Swapping antibody residues against Pam3 gp18

The target is a cyanophage baseplate Pam3 plug gp18 domain-containing protein, possibly a single domain of it: MQEISLSPSLSQKVYVSLGGQNCAIKLHQRSTGFYIDLYVDDAAIMQGVLCLNCIYLVRYKYLGFKGDLIFVDTKGDADPVYDEIGTRFKLYYASSDEVGR

The starting antibody Fv, numbered sequentially along each chain (H: marks heavy, L: light, and target residues have no prefix): VH: QVQLVQSGAEVKKPGASVKVSCRASGYTDNVYKYSWVRQAPGQGLEWMGWILDKIGLTDYSQKLQGRVTMTTDTSTNTVYMELRTLQSDDTAVYYCARSENYIEPNGVYRRYEVWGQGTTVTVSS VL: DVVMTQSPLSLPVTLGQPASISCRSSQSLERPYGESQINWFQQGPGQSPRRLIYKVSNRDSGVPDRFSGSGSGTDFTLKISRVEAEDVGVYYCMQSQESPRTFGGGTKVEIK

A model of the two together, with the target as the first chain:
């Protein structure tokens, strides 16, 4: 799986090529949790999705994203929080072959 | 429902190594965290470490400092824990556990954890 | 390491009565966002551990609703609303928020 480089921040936008897809990823901390928006070629794949530890974010082939995304806590079992994004809480891209869909 | 089946009991001498296997029944695309926990006779539970399959990321207990290695074989859905330089106080039952996470059709996040049956490792001279 | 201290060490209970087990961490497990990573396990005699509770108060799938968890900061509690015969065994709290993950010393629940 490919790690997506992130920084500790309350909000950020990252441009990255994932499986040949030109992606934009928006991340933002709210009082209720840490959230992700995903775009491919400026078209929204998903918006306002809650990030949880070791749970795939896209999950459904019908959304049209090739592959999937997953946050991982490298120290424990906590869900992502802004101040340790990229260091403790890492985001990975899994290709379609790796997720099997 | 997945089951975790561990390798059989082992008797070792001090200074030897042991490699315990933990095989998951069934196969999925998910990234799983496999944890290893041991329990010395009459004692409580002690966390040894975990490995994320497919990613290969590990975290080990500092108490075991350099003596433990965890590996995966995705072709057989098996996780291995190797403990080197065994001493008598390594005598314990060794458990593997895997966290399961899923989303029900109604959108509710569910979690449960599956444990292996345990593997007794006896270290005696 | 985060030290987890359980009380009591032994808990004789009467069938049908409530039971309560306390767990205290050596440092605050309060998070600026989200729940503390406190887990509760039961181990019956000669059996593998079974997780009952994760994230302070969330029951694992298949765990009866007579089990409930609560707490914040350094103080966490597992409650059994009405003890049944199958509830005997040793109960452990465990924090999975910081590395290394650490268990409490255990509480032995027995029917008196």
């Amino acid at each position: 799986m490919q790690e997506i480089s992130l920084s500790p921040s309350l909000s950020q936008k990252v441009y990255v090529s994932l499986g040949g897809q030109n992606c934009a990823i928006k991340l933002h901390q709210r009082s209720t949790g840490f959230y992700i928006d995903l775009y491919v070629d400026d078209a929204a794949i998903m918006q306002g999705v809650l990030c949880l530890n070791c749970i795939y974010l896209v999950r459904y082939k019908y959304l049209g994203f090739k592959g999937d995304l997953i946050f991982v806590d490298t120290k424990g079992d906590a869900d992502p929080v802004y101040d340790e994004i990229g260091t403790r809480f890492k985001l990975y891209y899994a290709s379609s072959d790796e997720v099997g869909r | 429902q997945v089951q975790l089946v561990q390798s059989g009991a082992e008797v070792k001498k001090p200074g030897a190594s042991v490699k315990v296997s933990c095989r998951a029944s069934g196969y999925t695309d998910n990234v799983y965290k496999y944890s290893w926990v041991r329990q010395a006779p009459g004692q409580g539970l002690e966390w040894m470490g975990w490995i994320l399959d497919k990613i290969g990321l590990t975290d080990y207990s500092q108490k075991l400092q350099g003596r433990v290695t965890m590996t995966t074989d995705t072709s057989t859905n098996t996780v291995y824990m190797e403990l080197r330089t065994l001493q008598s106080d390594d005598t314990a039952v060794y458990y593997c556990a895997r966290s399961e996470n899923y989303i029900e059709p109604n959108g509710v996040y569910r979690r449960y954890e599956v444990w292996g049956q345990g593997t007794t490792v006896t270290v005696s001279s | 390491d985060v030290v987890m201290t359980q009380s009591p060490l032994s808990l004789p209970v009467t069938l049908g009565q409530p039971a309560s087990i306390s767990c205290r961490s050596s440092q605050s497990l309060e998070r600026p966002y989200g729940e503390s990573q406190i887990n509760w396990f039961q181990q019956g005699p000669g059996q593998s551990p079974r997780r009952l509770i994760y994230k302070v108060s969330n029951r694992d799938s298949g765990v009866p609703d007579r089990f409930s968890g609560s707490g914040s900061g350094t103080d966490f509690t597992l409650k059994i609303s009405r003890v049944e015969a199958e509830d005997v065994g040793v109960y452990y709290c465990m924090q999975s928020q910081e590395s290394p993950r650490t268990f409490g010393g255990g509480t032995k629940v027995e029917i008196k």

All structures here are predictions, and every effect on binding is computed from their interfaces rather than measured.

The first variant changes H:lysine 54 to arginine and H:isoleucine 103 to phenylalanine, and predicted affinity is about unchanged. The lysine only grazes Met1 and Glu98, whereas the arginine packs against Met1 and hydrogen-bonds to the Glu98 backbone. The phenylalanine adds Leu52 to the isoleucine's contacts with Ile55 and Arg59. These additions bring no clear benefit, so the starting design remains the parent, the best design so far.

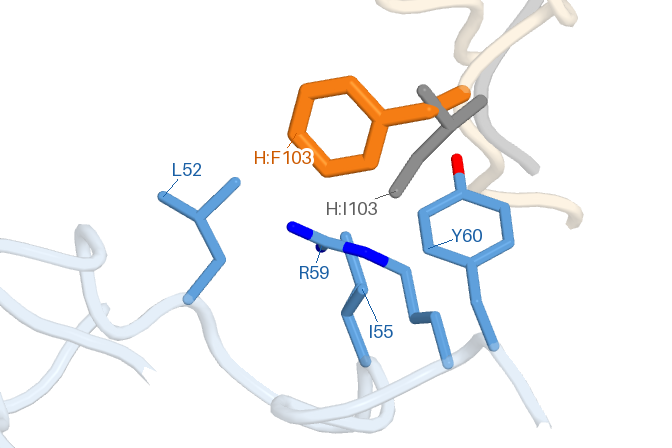
H:isoleucine 103 to phenylalanine beside Leu52, Ile55 and Arg59, with the old side chain gray, the new one orange and target residues blue. Throughout, dashed lines are the polar contacts of just the one model drawn; the text follows the consensus of the predictions, so the two can differ.

Changing H:leucine 52 to phenylalanine and L:glycine 34 to threonine increases predicted affinity. In CDR-H2, the ring keeps the leucine's contact with Val72 and also reaches Cys54. In CDR-L1, threonine packs against Val81, where glycine made no lasting contact. H:Asn30 and H:Asn101 also gain hydrogen bonds to the target backbone, while L:Arg31 loses one. Covering more nonpolar surface may explain the gain, though neither swap is tested alone. This variant becomes the parent.

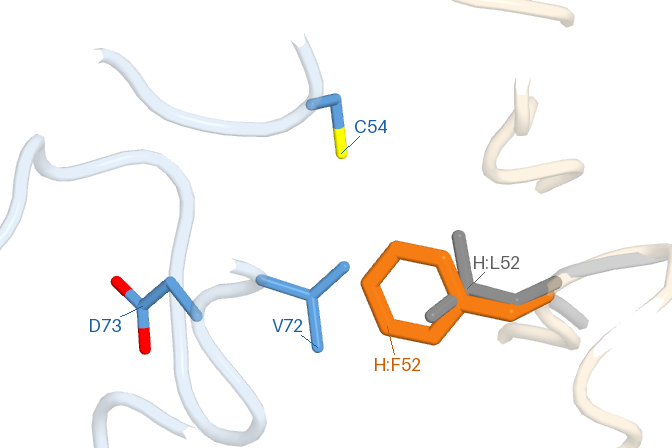
H:leucine 52 to phenylalanine near Cys54, Val72 and Asp73.

With H:lysine 33 to phenylalanine and L:arginine 101 to glutamate, the variant scores level with the parent and is set aside. Both original residues form salt bridges with Asp77, and the lysine also bonds to the Gly76 backbone. Their replacements hardly reach the target. H:Arg111 gains a salt bridge to Asp77, which may compensate.

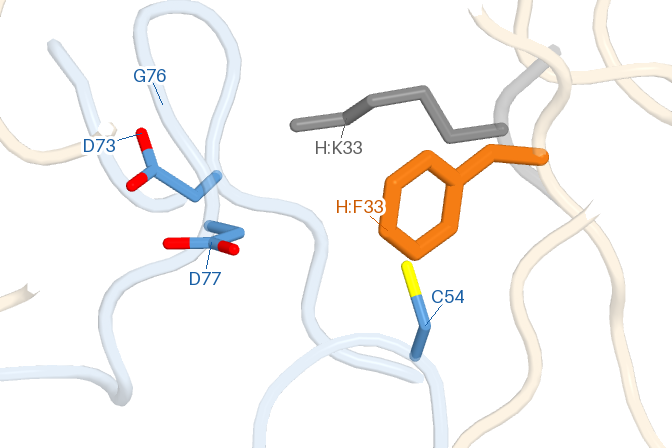
H:lysine 33 to phenylalanine near Cys54, Gly76 and Asp77.

Next come H:isoleucine 55 to leucine, H:leucine 57 to valine and L:tyrosine 33 to aspartate, and predicted affinity holds steady. Leucine covers Met1, Val72 and Tyr92 as isoleucine does, while the shorter valine loosens its hold on Tyr92. The aspartate gives up the tyrosine's broad packing against Gln29, Arg30, Ser31, Val81 and Tyr82. The contacts do not explain why this costs so little. The parent stays.

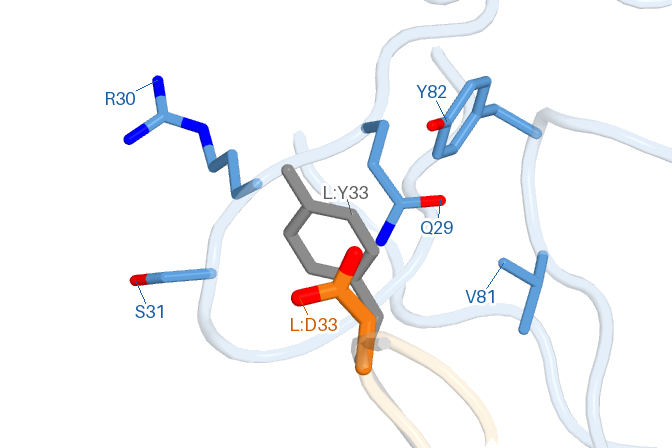
L:tyrosine 33 to aspartate beside Gln29, Arg30, Ser31, Val81 and Tyr82.

Swapping H:leucine 57 to aspartate, H:isoleucine 103 to aspartate and L:glutamine 97 to valine leaves predicted affinity much the same. H:Asp57 trades packing on Tyr92 for a salt bridge with Lys90, and H:Asp103 loses Leu52 but pairs with Arg59. The backbone hydrogen bond from L:Gln97 to Arg88 disappears. Nearby positive charges probably let these hydrophobic positions accept acids, but nothing is carried forward.

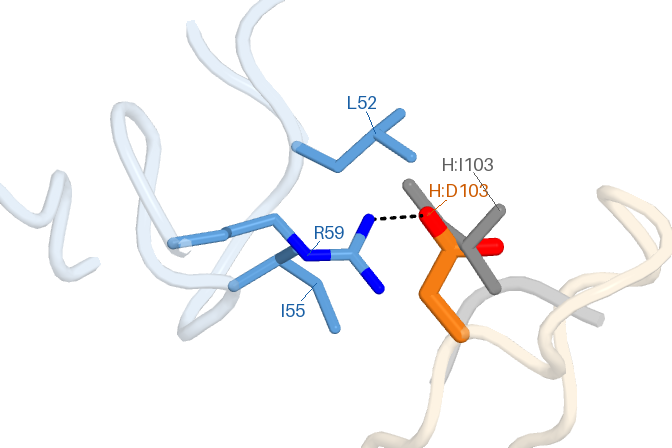
H:isoleucine 103 to aspartate beside Leu52, Ile55 and Arg59.

A variant with H:valine 31 to alanine and L:tyrosine 33 to phenylalanine scores alongside the parent, which is retained. Alanine only brushes Met1 and Ile70, where valine packs. Phenylalanine keeps all the tyrosine's partners except Val81, so the hydroxyl seems dispensable.

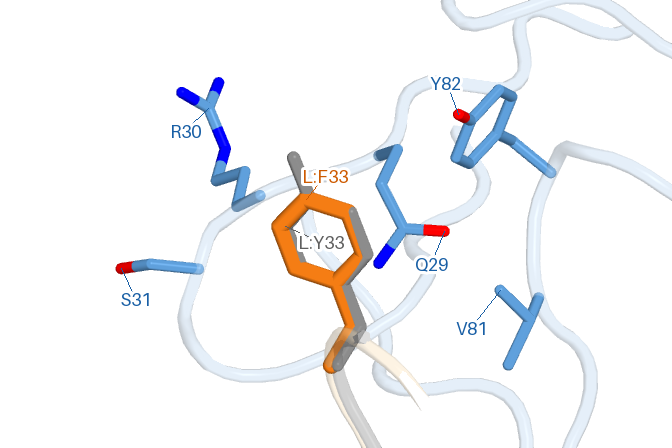
L:tyrosine 33 to phenylalanine beside Gln29, Arg30, Ser31, Val81 and Tyr82.

Together, H:asparagine 30 to serine, H:asparagine 101 to glutamate and L:arginine 101 to serine have little effect on predicted affinity. The asparagines' hydrogen bonds to the backbones of Cys54 and Asn53 are lost, as is the arginine's salt bridge with Asp77, although H:Glu101 still packs against Ile55. Polar bonds may yield little net energy when water can replace them. The parent is unchanged.

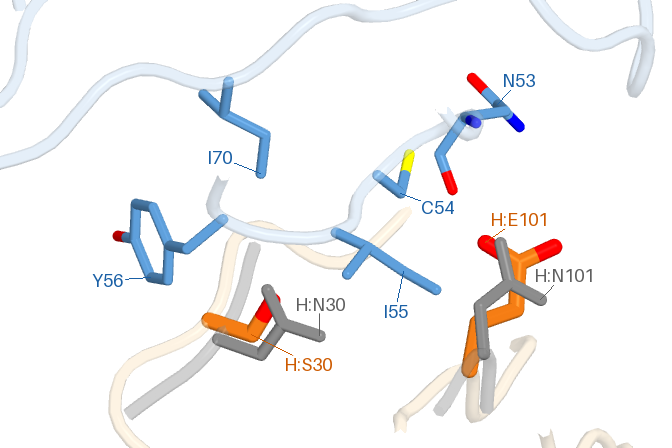
H:asparagine 30 to serine and H:asparagine 101 to glutamate near Asn53, Cys54, Ile55 and Tyr56.

Predicted affinity also stays level after H:arginine 111 to serine and L:tyrosine 33 to glycine. The serine drops the arginine's hydrogen bond to the Asp77 backbone, and glycine removes the tyrosine's packing. New hydrogen bonds, from L:Thr34 to Asp79 and from L:Gln37 to the Asp77 backbone, may offset the losses. Neither swap is kept.

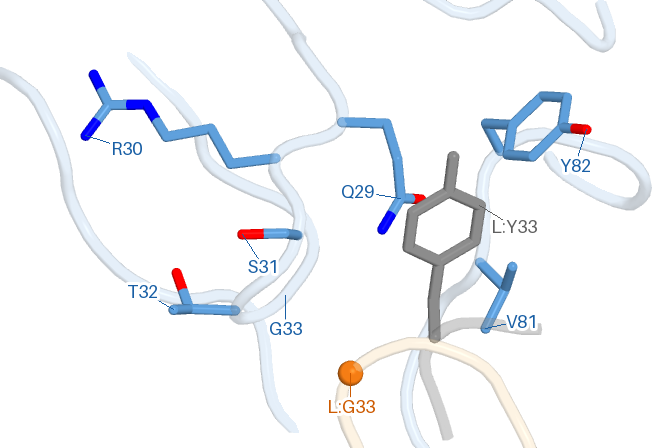
L:tyrosine 33 to glycine near Gln29, Arg30, Ser31, Val81 and Tyr82.

The pairing of L:tyrosine 33 to asparagine and L:serine 96 to lysine is expected to reduce affinity, and is dropped. The asparagine only skims Arg30 and Ser31. In CDR-L3, lysine keeps the backbone bond with Asp77 but replaces the serine's side-chain hydrogen bond with a salt bridge. Because variants with aspartate or glycine in place of L:Tyr33 hold their level, the lysine is the likelier cause. Its length may suit the site poorly despite its complementary charge.

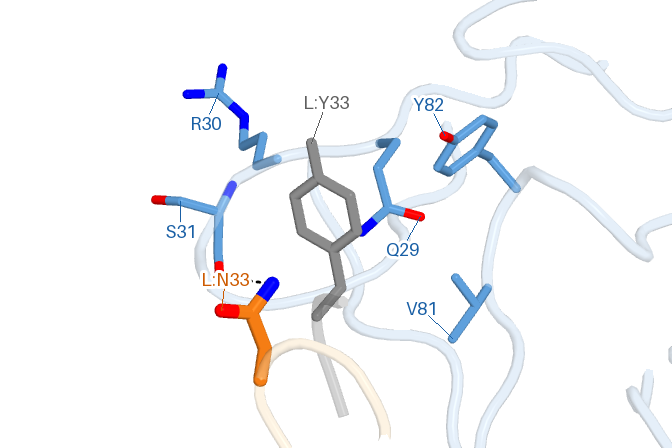
L:tyrosine 33 to asparagine beside Gln29, Arg30, Ser31, Val81 and Tyr82.

With H:isoleucine 55 to valine and L:tyrosine 33 to valine, predicted affinity barely moves, and the parent stands. H:Val55 keeps Met1 and Tyr92 but loses Val72. L:Val33 leaves the stretch from Gln29 to Ser31 and rests against Val81, Tyr82 and Asp83. Both sites appear to accept a smaller hydrophobic group.

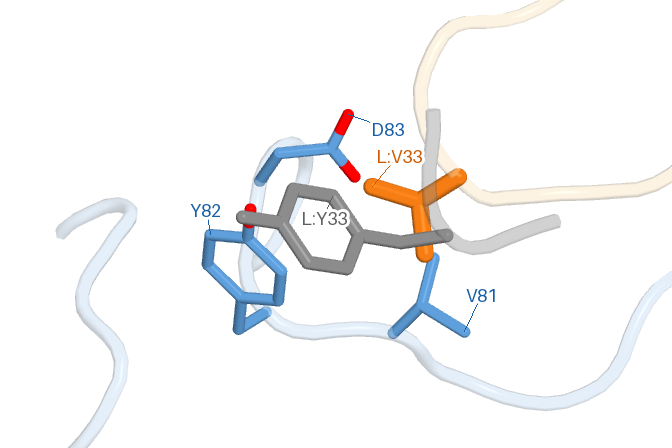
L:tyrosine 33 to valine near Val81, Tyr82 and Asp83, with the old binder laid onto the new pose.

The next variant carries H:aspartate 29 to serine, H:phenylalanine 52 to leucine and H:arginine 110 to lysine, and predicted affinity rises. Serine gives up a backbone hydrogen bond to Tyr56 and a salt bridge with the target's Arg101. The restored leucine packs against both Cys54 and Val72, so those contacts need no ring. Neither arginine nor lysine at H:110 touches the target steadily. H:Leu57 regains Thr74, but other contacts vanish, and the improvement has no clear structural explanation. This variant is the new parent.

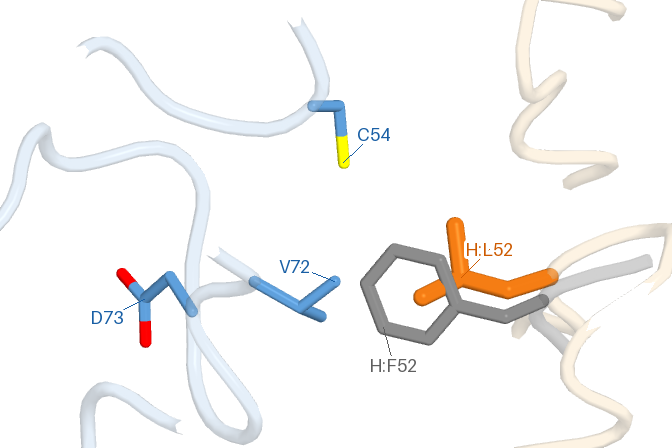
H:phenylalanine 52 to leucine near Cys54, Val72 and Asp73.

Changing L:glutamate 30 to aspartate, L:proline 32 to lysine and L:aspartate 60 to alanine gives a variant that scores on a par with this parent and is not adopted. Positions L:30 and L:60 make no lasting contact before or after, and L:32 only grazes Val81. Elsewhere, salt bridges form to Asp77 and Asp79, while one to Asp83 is lost and L:Glu35 comes near the like-charged Asp79.

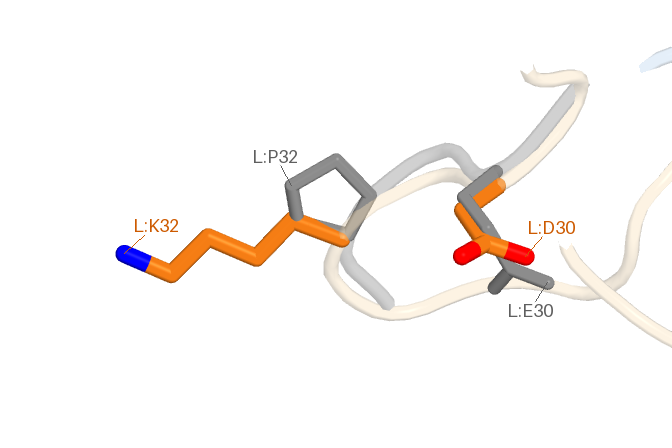
L:proline 32 to lysine and L:glutamate 30 to aspartate, with no target residue close enough to draw.

After L:arginine 31 to asparagine, L:glutamate 98 to alanine and L:serine 99 to tyrosine, predicted affinity falls sharply. The arginine's salt bridges with Asp83 and Glu84 disappear, along with its packing on Val81 and Phe89. CDR-L3 loses both the glutamate's salt bridge with Arg88 and the serine's backbone bond with Lys75. A backbone bond needs no particular side chain, so its loss suggests that the loop sits differently, perhaps because of the bulky tyrosine. The three effects cannot be separated, and the parent stays.

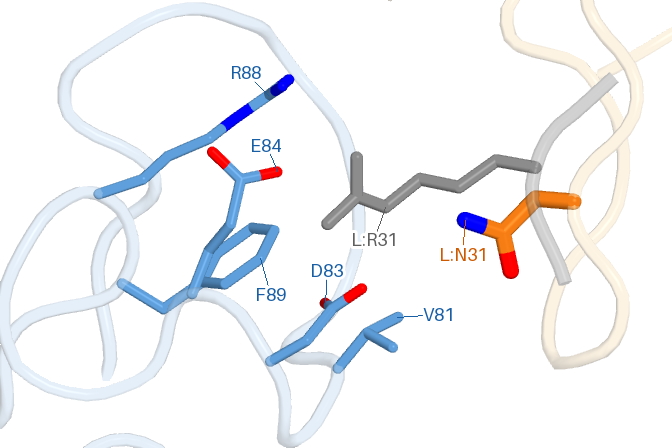
L:arginine 31 to asparagine near Val81, Asp83, Glu84, Arg88 and Phe89.

The combination of H:tyrosine 102 to glycine, L:arginine 31 to glycine and L:serine 96 to threonine leaves predicted affinity about where it is. H:102 only brushes Ile55 either way. Threonine, another small residue with a hydroxyl, preserves all the serine's interactions with Asp77. L:Gly31 loses every contact the arginine makes, which suggests that the previous variant's large drop owes more to its CDR-L3 swaps. Nothing is carried forward.

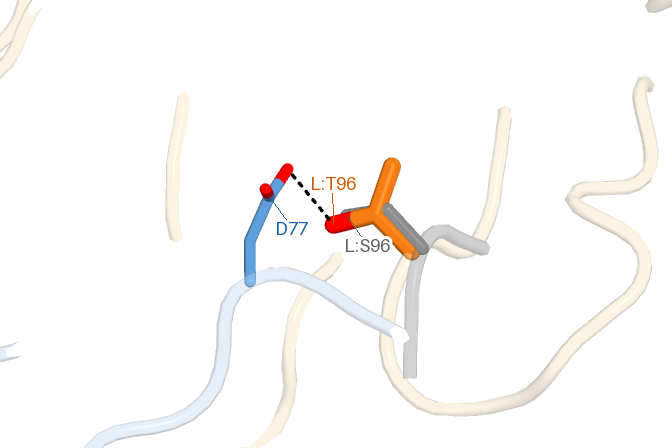
L:serine 96 to threonine beside Asp77.

With H:tyrosine 102 to aspartate and L:serine 96 to asparagine, the variant scores below the parent and is discarded. The aspartate makes no lasting contact. The asparagine still hydrogen-bonds to Asp77, but the backbone bond and packing are gone, and H:Arg111 and L:Gln37 lose contacts with that residue too. This fits a preference for a small hydroxyl side chain at L:96, although the new charge at H:102 could contribute.

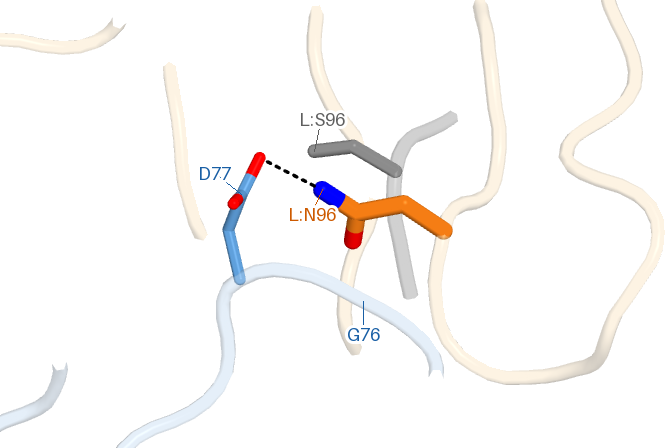
L:serine 96 to asparagine beside Gly76 and Asp77.

Swapping H:lysine 33 to threonine, H:isoleucine 103 to valine and L:proline 32 to tyrosine makes no clear difference to predicted affinity. Threonine loses the bonds to Gly76 and Asp77, valine keeps Arg59 but not Ile55, and tyrosine only grazes Val81. L:Arg101 also lets go of Asp77, but H:Arg111 pairs with Asp77 and Asp79, and L:Lys55 with Asp79. The binder's positive charges seem able to stand in for one another. The parent is retained.

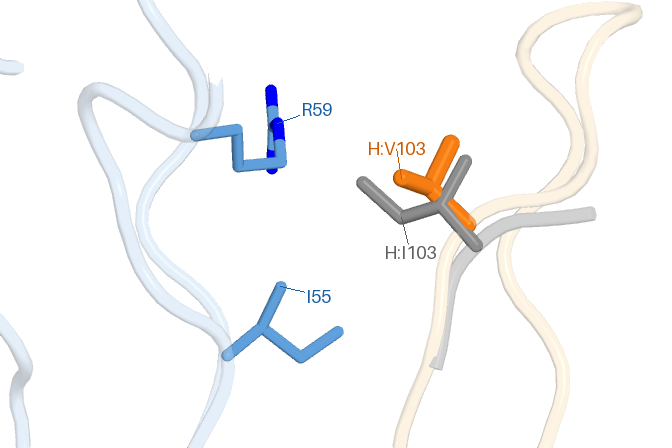
H:isoleucine 103 to valine beside Ile55 and Arg59.

A variant with H:valine 31 to leucine, H:isoleucine 55 to methionine and L:proline 32 to lysine scores much like the parent and is set aside. Leucine keeps Ile70 and exchanges Tyr56 for Cys54. Methionine adds Val72 to Met1 and Tyr92, while the lysine stays at the fringe by Val81. This nonpolar surface appears to accept several shapes without rewarding extra size.

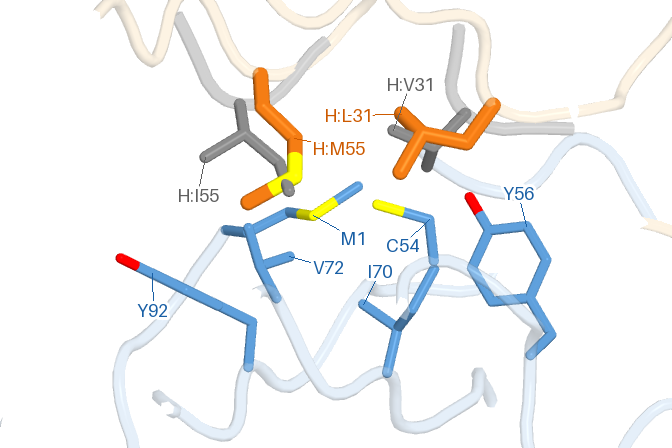
H:isoleucine 55 to methionine and H:valine 31 to leucine among Met1, Cys54, Tyr56, Ile70, Val72 and Tyr92.

When L:glutamate 30 to aspartate and L:aspartate 60 to alanine are made without the lysine at L:32, predicted affinity is again unchanged. Neither position engages the target, though H:Arg111 and L:Lys55 form salt bridges with Asp77 and Asp79. The earlier variant with the lysine fares the same, so that swap seems to add little. The parent stays.

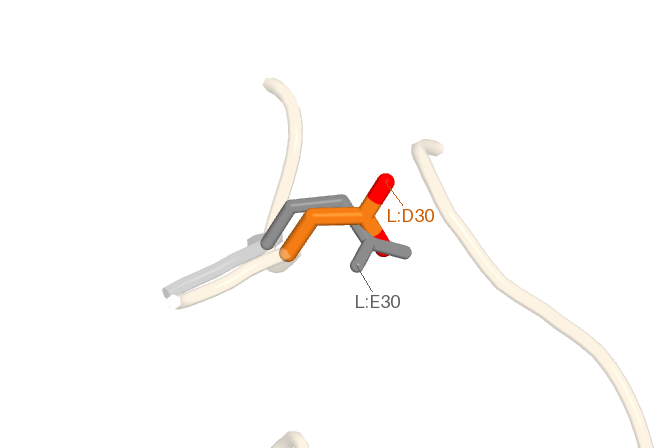
L:glutamate 30 to aspartate, with no target residue close enough to draw.

The best design overall is this parent, which scores above the start and has a confidently predicted interface. It carries H:aspartate 29 to serine, H:arginine 110 to lysine and L:glycine 34 to threonine, with H:52 back at leucine. Its sequence is: VH: QVQLVQSGAEVKKPGASVKVSCRASGYTSNVYKYSWVRQAPGQGLEWMGWILDKIGLTDYSQKLQGRVTMTTDTSTNTVYMELRTLQSDDTAVYYCARSENYIEPNGVYKRYEVWGQGTTVTVSS VL: DVVMTQSPLSLPVTLGQPASISCRSSQSLERPYTESQINWFQQGPGQSPRRLIYKVSNRDSGVPDRFSGSGSGTDFTLKISRVEAEDVGVYYCMQSQESPRTFGGGTKVEIK

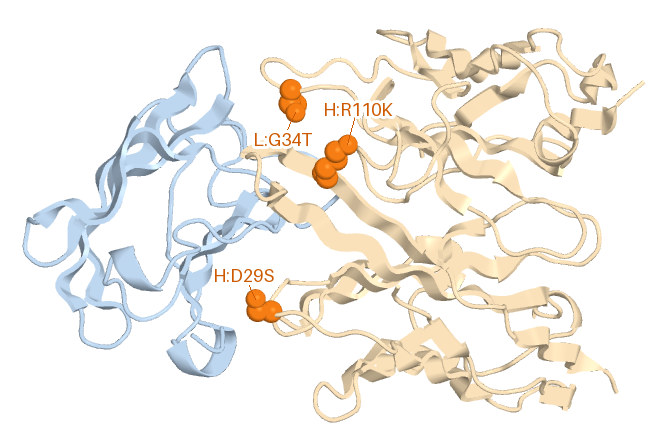
The final complex, with the target pale blue, the binder pale orange and side chains that differ from the start as orange spheres.

Against this target, the predictions favor a close fit between CDR-L3 and the loop around Asp77. That means serine or threonine at L:96, and keeping L:Glu98 opposite Arg88 and L:Ser99 against the Lys75 backbone. Variants with lysine or asparagine at L:96 score lower, and the one that replaces L:Arg31, L:Glu98 and L:Ser99 together scores far lower, so these changes are best avoided. Some positive charge near Asp77, from H:Lys33, L:Arg101 or H:Arg111, appears suitable, though no single donor seems essential.

The heavy chain supplies most of the hydrophobic cover, with H:31, H:52 and H:55 over Met1, Cys54, Ile70, Val72 and Tyr92, H:Trp50 and H:Leu57 on Thr74, and H:Ile103 and H:Tyr109 around Ile55. Medium-sized nonpolar side chains suffice at H:31, H:52, H:55 and H:103. In CDR-L1, threonine against Val81 is present in both improved designs, whereas L:Tyr33 and L:Arg31 are replaceable despite their many contacts. Extra bulk or another salt bridge is not, by itself, a reliable route to higher predicted affinity.